The target is the transcriptional regulator MraZ from Sedimentisphaera.

Target sequence: MAFLSGEYDHKIDPESNRVSLKVELKKMLSDTGFTGTYYLTLGERGVLCLYPEKVYEHFVFKGAPKTEGGEVKDDQIVAYERMNFGFATRCEFDKQGRLLIPQRIRRRAVLGTDIVIVGVNDHLEIWDPDRWEAYAEQMLPVHNQQHGGARKAAFEEALSRNL

Starting antibody Fv, numbered sequentially along each chain: VH: EVQLVESGGGLVQPGGSLKLSCAASGFTSTIYLMHWVRQASGKGLEWVGRITFNPPDYATAYAASMRGRLTISRDDSKNTAFLQMNSLKSDDTAMYYCVIQARDINEQWGQGTLVTVSS VL: DIVMTQSPLSLSVTPGEPASISCRSSQSVLFAEGLTFLEWYLQKPGQSPQPLIYLASKRYSGVPDRFSGSGSGTDFTLKIIRVEAEDAGTYYCMQDLEKPYTFGQGTRLEIK

Folding the sequences together gives this model.
Amino acid sequence: MAFLSGEYDHKIDPESNRVSLKVELKKMLSDTGFTGTYYLTLGERGVLCLYPEKVYEHFVFKGAPKTEGGEVKDDQIVAYERMNFGFATRCEFDKQGRLLIPQRIRRRAVLGTDIVIVGVNDHLEIWDPDRWEAYAEQMLPVHNQQHGGARKAAFEEALSRNL
Amino acid sequence: EVQLVESGGGLVQPGGSLKLSCAASGFTSTIYLMHWVRQASGKGLEWVGRITFNPPDYATAYAASMRGRLTISRDDSKNTAFLQMNSLKSDDTAMYYCVIQARDINEQWGQGTLVTVSS
Amino acid sequence: DIVMTQSPLSLSVTPGEPASISCRSSQSVLFAEGLTFLEWYLQKPGQSPQPLIYLASKRYSGVPDRFSGSGSGTDFTLKIIRVEAEDAGTYYCMQDLEKPYTFGQGTRLEIK
Repeated sequence: MAFLSGEYDHKIDPESNRVSLKVELKKMLSDTGFTGTYYLTLGERGVLCLYPEKVYEHFVFKGAPKTEGGEVKDDQIVAYERMNFGFATRCEFDKQGRLLIPQRIRRRAVLGTDIVIVGVNDHLEIWDPDRWEAYAEQMLPVHNQQHGGARKAAFEEALSRNL
Repeated sequence: EVQLVESGGGLVQPGGSLKLSCAASGFTSTIYLMHWVRQASGKGLEWVGRITFNPPDYATAYAASMRGRLTISRDDSKNTAFLQMNSLKSDDTAMYYCVIQARDINEQWGQGTLVTVSS
Repeated sequence: DIVMTQSPLSLSVTPGEPASISCRSSQSVLFAEGLTFLEWYLQKPGQSPQPLIYLASKRYSGVPDRFSGSGSGTDFTLKIIRVEAEDAGTYYCMQDLEKPYTFGQGTRLEIK
């Protein structure tokens, strides 16, 4: 069993709102066992995410965080729930390996027809290519400066600042 | 605090039907997964099926041995899930547990309701 | 279906001594780094099952730290470092990677 990785340039068909997976991505999904049912949702900072069903269920339902002792404002709670549940669409790749990205969620993710699909261990992310390139340019200097044992921690921190 | 109460079990003849209920209290969210798990007397645990939280379609999944004979449904206005069982067989005799997975709580199991299929 | 096989099926332990229960899956239940879909449950006599461990090694809230889960791939272990009287019951491992979700046959732990 392996984890999802790599960058894969794709195009969304503007007529159907579907993306046909390229051979290398199909092979990676097949080799890692990332097949079946997914949830398509907006992640942090509006990045469109494709979670395998089990990852989504873990993210949402297991390992409950403690409620803070003070009251949480209603607007913050509602916004969080809309981001995680209101935009989530349960989906599967069709028999031809195509994924439907509904117009509503595509608009909210600000995606054109050119996209980059990125493997991130336990899920896929779908980016606008210019946003992805800008993110990668910011991350490269941080990554190189944090060589060795601190490399992972620095990468994760920079990711949270940009997303 | 969070409580799950199963009901609807009982004695039924082979070929009969029962509808089990699982009423949840102590939380108000409709955002939870619900599973049914059964246990025959002196035996291990068997997953029966599950329903998701996403209206209006509420996706379901069932163990292969149960497909076609069971329907899991939910009524979010009553915070209650149901297991409709049809064409019951003697080997369906078991304790039936509801299991809820929700945000901010540990997984919860009800006390179970006994289904006995006997002539 | 993924078959879960536990050993031993029965175990008798003196209070204060360690206990170890093995679980083997017929195929890997590793999904991704940090995501091994292996659960452990305890069913005390006359009670419904209660969750102990998720993701092979993470304790549910309120589970004593004398319980620990370990393993990866297909081989998993639940350990209790100092068994107490209330630990008596039947322990089940379960995989929730692929439907149908499946349980091991159970390990009965008795306290002497």

All structures and outcomes here are computed predictions, and none has been checked by experiment.

Step 1 combines heavy Asp104Tyr with light Leu97Ile, and predicted affinity is higher. Heavy Asp104, in CDR-H3, only grazes the target, whereas tyrosine lies against target Ala64, Thr67, Val72 and Glu81 and hydrogen-bonds to Thr67 through its backbone. The ring plausibly fills unused space, although light Ile97 also gains a backbone hydrogen bond, to target Lys54. Both swaps enter the parent sequence, on which further steps build.

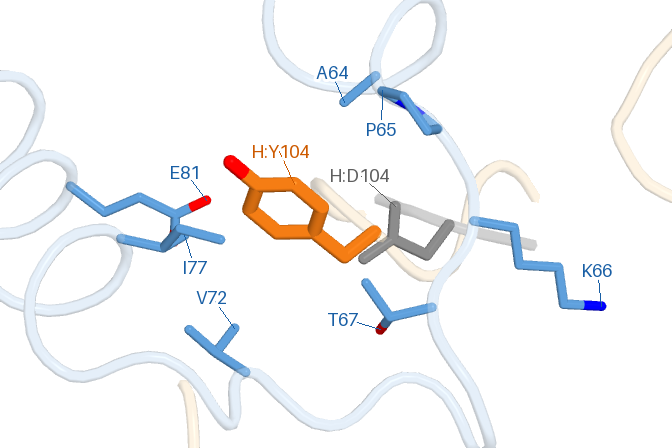
Heavy Asp104Tyr, old side chain gray and new orange, with target Ala64, Thr67, Val72 and Glu81 in blue. Here and below, any dashes link polar atoms that lie close in one sampled model; only those that persist from model to model count as bonds in the text.

Step 2 makes heavy Phe53Met, heavy Tyr104Asn and light Phe31Ile, and computed binding goes down. The pose shifts: methionine loses target Tyr56 and Phe61, asparagine gives up the tyrosine's contacts, and isoleucine loses target Pro52 and Val55. Broad aromatic rings seem to suit these surfaces, though their effects cannot be separated.

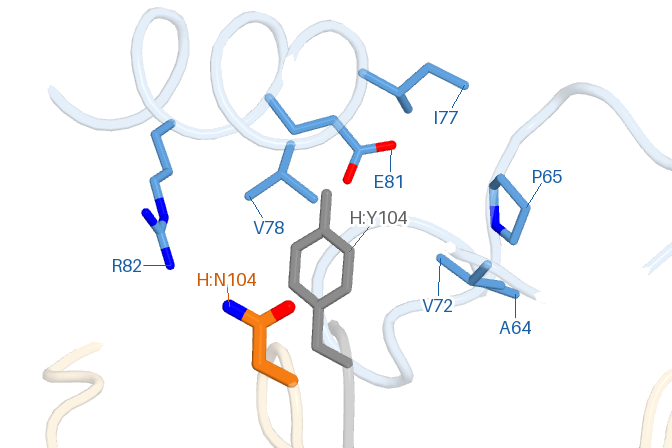
Heavy Tyr104Asn with target Ala64, Val72 and Glu81.

In step 3, light Ala32Asp with light Ser61Ala is strongly disfavored by the calculation. Light Ala32, in CDR-L1, rests on target Asp122, while its replacement finds no stable partner, suggesting repulsion between carboxylates. Light position 61 touches target Lys66 either way.

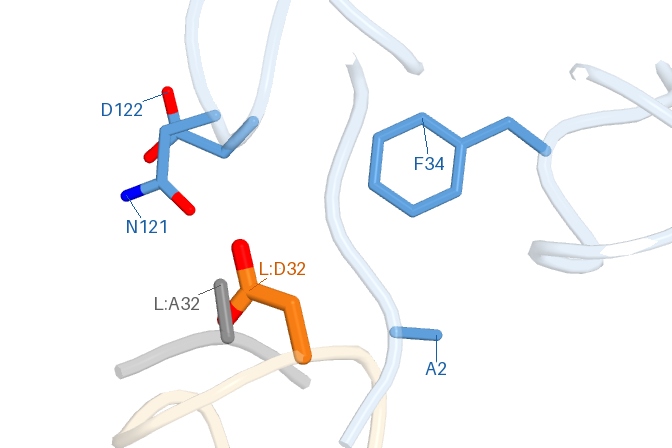
Light Ala32Asp with target Phe34, Asn121 and Asp122.

Step 4 tries heavy Arg50Leu, heavy Tyr104Asn and light Phe31Trp, giving much lower predicted affinity. No reliable complex emerges, so only the old contacts can guide us. Leucine cannot replace the salt bridges from heavy Arg50, in CDR-H2, to target Glu53 and Glu57, and two well-packed rings change at the same time.

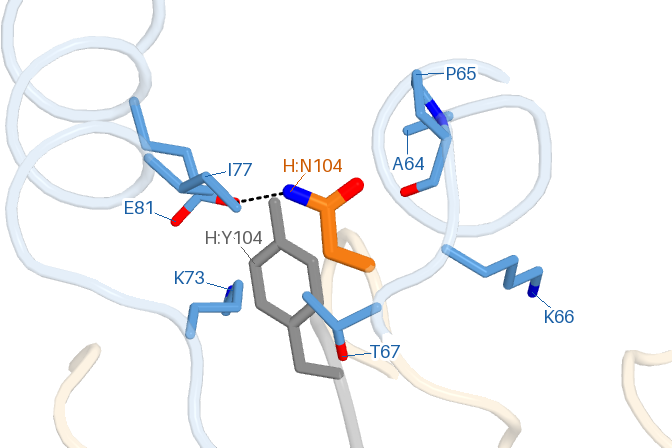
Heavy Tyr104Asn with target Ala64, Thr67 and Glu81.

With heavy Leu33Ile, heavy Asn106Tyr and light Leu55Arg in step 5, computed binding goes down. Isoleucine keeps target Glu57 and Phe61, and arginine reaches target His58. The new tyrosine lies on target Gly63 and Ala64 but lacks asparagine's hydrogen bond to the Ala64 backbone. Heavy Arg103 and Tyr104 both lose target Ala64, so the added bulk may unsettle CDR-H3.

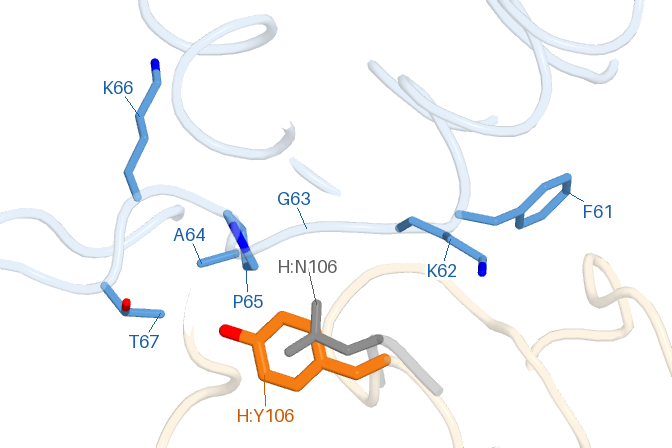
Heavy Asn106Tyr with target Gly63, Ala64 and Lys66.

Step 6 brings heavy Tyr32Pro, heavy Arg50Asn and light Leu30Ile, and predicted affinity is far lower. The antibody cannot be placed with confidence. Losing the positive charge facing target Glu53 and Glu57 is again a likely cause, though proline may also distort CDR-H1, and light Leu30's contact with target Met1 is at stake.

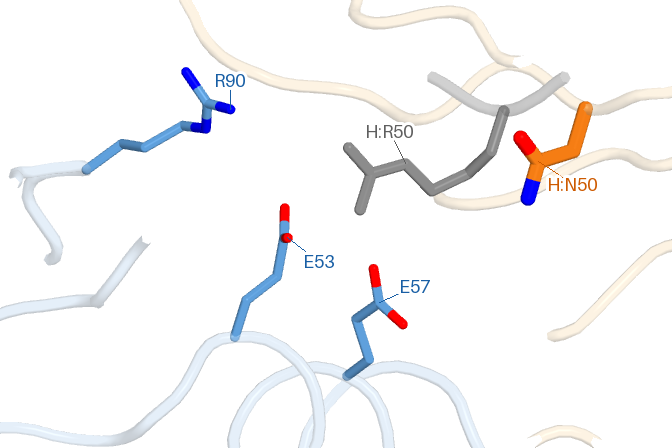
Heavy Arg50Asn with target Glu53, Glu57 and Arg90.

Heavy Ala59Met, light Leu55Ile and light Asp96Thr, in step 7, are heavily disfavored by the calculation. The new arrangement is too uncertain to read. In the parent sequence, light Asp96 in CDR-L3 hydrogen-bonds to target His58 and forms a salt bridge with target Lys62, which neutral threonine cannot make. Methionine might also crowd target Arg90.

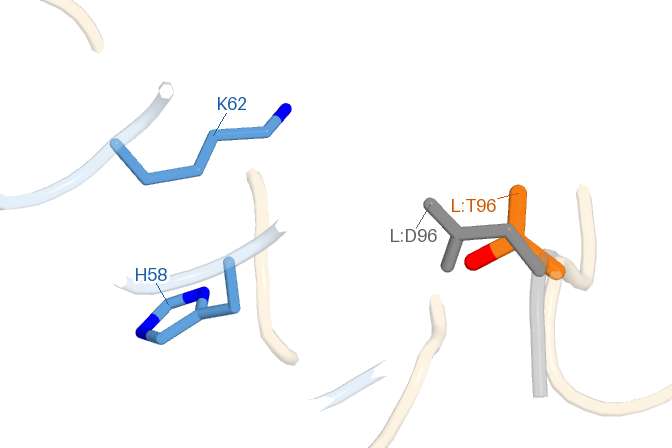
Light Asp96Thr with target His58 and Lys62.

Step 8 introduces heavy Leu33His, heavy Asn54Ile and light Glu39Tyr, and computed binding goes down sharply. No dependable pose remains. The swaps remove leucine's packing on target Glu57 and Phe61, asparagine's hydrogen bond to target Tyr39, and glutamate's salt bridge with target Lys62. This step cannot tell us which loss matters.

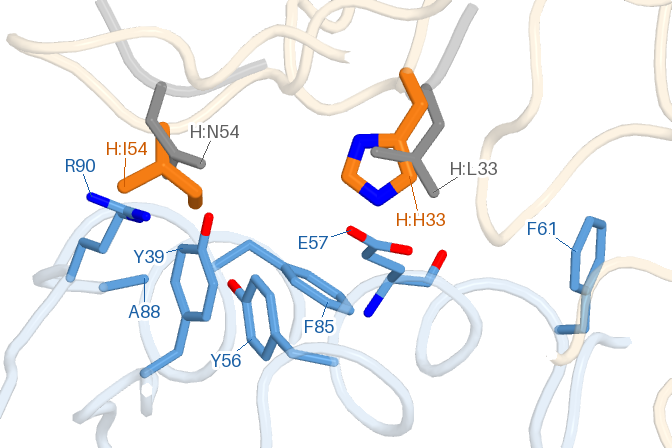
Heavy Asn54Ile and Leu33His with target Tyr39, Glu57 and Phe61.

For heavy Ala102Leu and Tyr104Gln in step 9, predicted affinity is lower. Heavy position 102 merely brushes target Phe61 before and after. Glutamine skims target Phe61 and Ile77 in place of tyrosine's extensive packing, which again suggests that a smaller polar side chain cannot stand in for this ring.

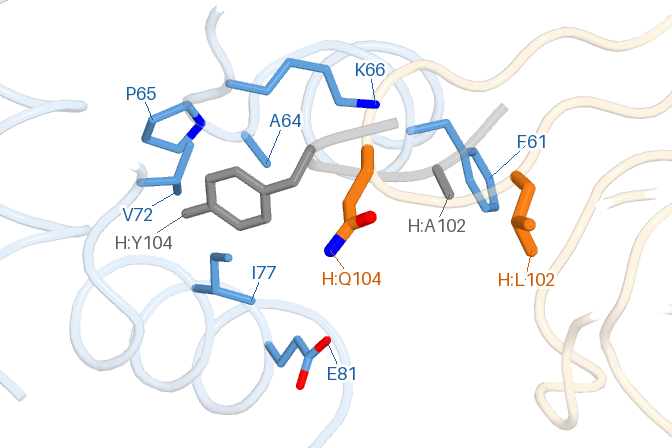
Heavy Tyr104Gln and Ala102Leu with target Phe61, Val72 and Ile77.

Step 10 pairs heavy Leu33Val with heavy Asn54Ile, and the calculation strongly disfavors them. There is no trustworthy complex to inspect. Shorter valine may fail to reach target Glu57 and Phe61, and isoleucine's side chain cannot hydrogen-bond to target Tyr39, but neither swap is tested alone.

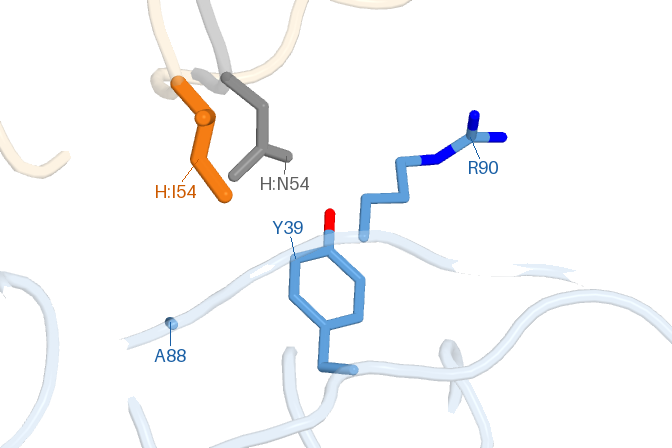
Heavy Asn54Ile with target Tyr39, Ala88 and Arg90.

In step 11, heavy Gly26Ser and light Leu35Asp send computed binding far down. Heavy position 26 stays peripheral. Light position 35 trades packing on target Asp122 for a hydrogen bond to target His58, while CDR-H3 loses packing on target Lys66, Thr67 and Gly70. As in step 3, an acid placed near target Asp122 may be repelled.

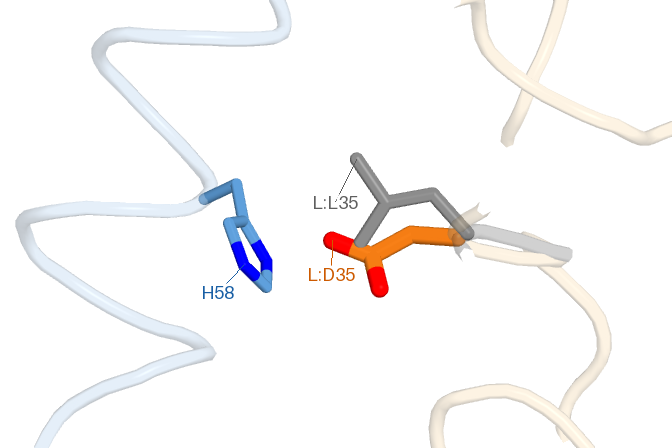
Light Leu35Asp with target His58, the old binder laid onto the new pose.

Step 12 makes heavy Gln101Leu, heavy Asn106Asp and light Glu33Thr, and computed binding goes up. Leucine keeps target Phe61 and adds target Lys62, whose long aliphatic stem suits nonpolar packing. Threonine exchanges a backbone hydrogen bond to target Asn121 for contact with target Phe34, and neighboring light Ala32 gains a backbone hydrogen bond to target Ala2. These gains, perhaps with a less acidic CDR-L1, apparently outweigh losing heavy Asn106's hydrogen bond to target Ala64. All three swaps join the parent sequence.

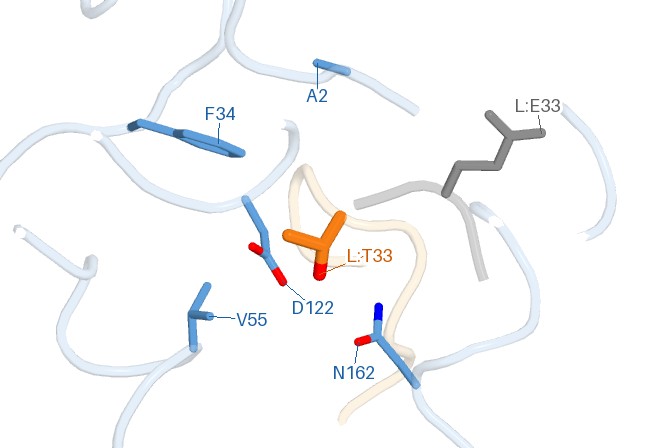
Light Glu33Thr with target Ala2, Phe34 and Asp122, the old binder laid onto the new pose.

Step 13 tests heavy Phe53Tyr, light Ala32Gly and light Ile97Leu, leaving predicted affinity essentially unchanged. Tyrosine keeps a ring on target Phe61 and adds hydrogen bonds to target Tyr56 and the Phe85 backbone. Glycine loosens contact with target Ala2 and Phe34, so gains and losses may cancel. Light position 97 only grazes target Lys54 in either form. The parent sequence stays.

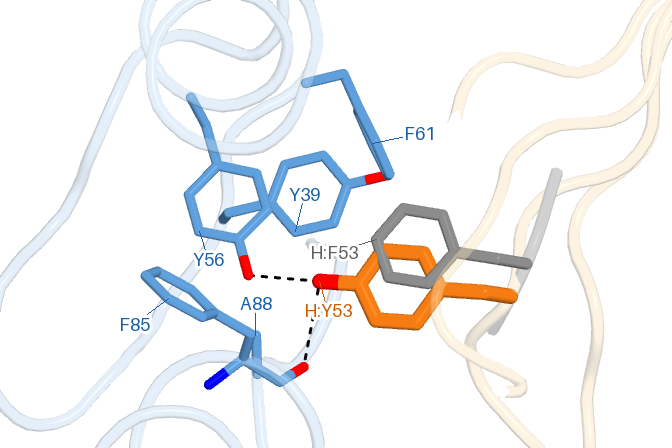
Heavy Phe53Tyr with target Tyr56, Phe61 and Phe85.

With heavy Arg103Lys and light Thr33Tyr in step 14, predicted affinity is much lower. No convincing pose is found. Heavy Arg103 hydrogen-bonds to the backbones of target Phe59 and Val60 while pairing with target Glu81. Lysine keeps the charge but probably cannot sustain this network without arginine's branched guanidinium group. Tyrosine may also be too large beside target Phe34.

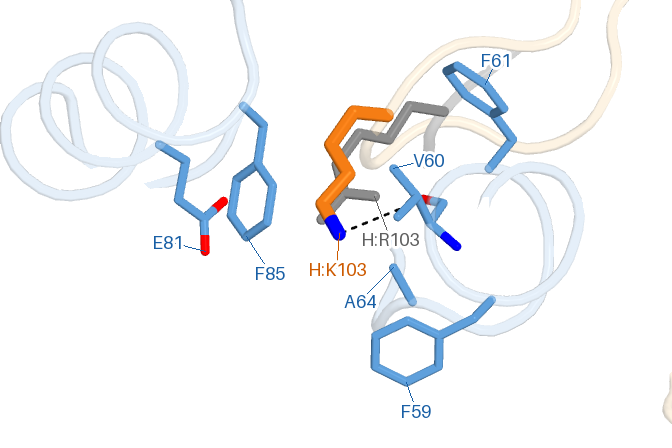
Heavy Arg103Lys with target Phe59, Val60 and Glu81.

Step 15 combines heavy Thr52Ser, heavy Asn54Ile and light Leu30Gln, and is favored by the calculation. Isoleucine replaces the hydrogen bond to target Tyr39 with packing on Tyr39 and Ala88. Serine hardly reaches the target and glutamine has no steady partner, so nonpolar packing is a plausible, though unisolated, explanation. Heavy Asn54Ile also appears in steps 8 and 10, where the trouble may therefore lie with its companions, including the heavy Leu33 swaps, or with the earlier parent sequence. All three swaps are kept.

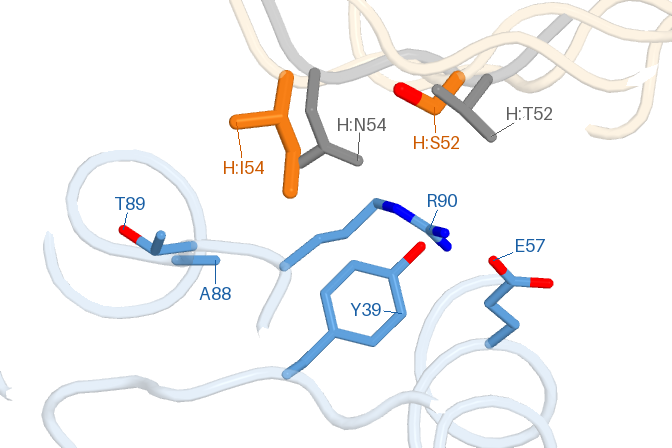
Heavy Asn54Ile and Thr52Ser with target Tyr39, Ala88 and Arg90.

The best design carries the swaps of steps 1, 12 and 15. Its predicted affinity is far higher than the starting design's, and its interface is modelled with moderate confidence.

Final sequence: VH: EVQLVESGGGLVQPGGSLKLSCAASGFTSTIYLMHWVRQASGKGLEWVGRISFIPPDYATAYAASMRGRLTISRDDSKNTAFLQMNSLKSDDTAMYYCVILARYIDEQWGQGTLVTVSS VL: DIVMTQSPLSLSVTPGEPASISCRSSQSVQFATGLTFLEWYLQKPGQSPQPLIYLASKRYSGVPDRFSGSGSGTDFTLKIIRVEAEDAGTYYCMQDIEKPYTFGQGTRLEIK

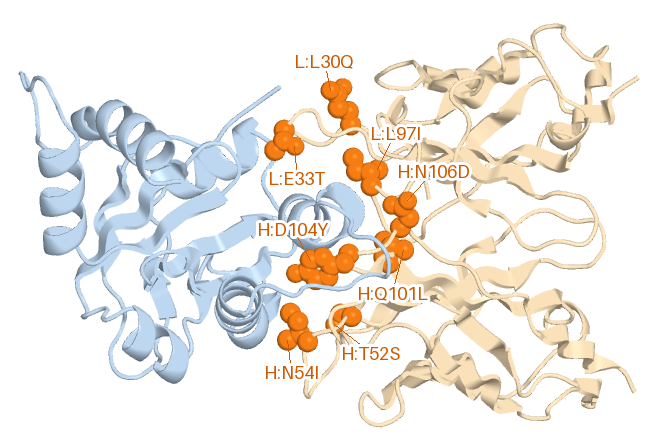
The final complex, target pale blue and binder pale orange, with side chains that differ from the start as orange spheres.

Against MraZ, the predictions favor nonpolar packing framed by matched charges, although every lesson comes from grouped swaps. On the heavy chain they favor Arg103 for its hydrogen-bond network, Tyr104 against target Thr67 and Val72, and Leu101 on target Lys62. Heavy Ile31, Leu33 and an aromatic ring at 53 surround target Phe61, with heavy Ile54 on target Tyr39. On the light chain, Phe31 and the small Ala32 and Thr33 cover target Phe34. The charge pairs to keep are heavy Arg50 with target Glu53 and Glu57, light Lys99 with target Glu53, and light Glu39 and Asp96 with target Lys62. The calculation disfavors designs that remove the interface rings, neutralize heavy Arg50 or those light-chain acids, alter heavy Leu33 or Arg103, add bulk at heavy 106, or put aspartate at light 32 or 35.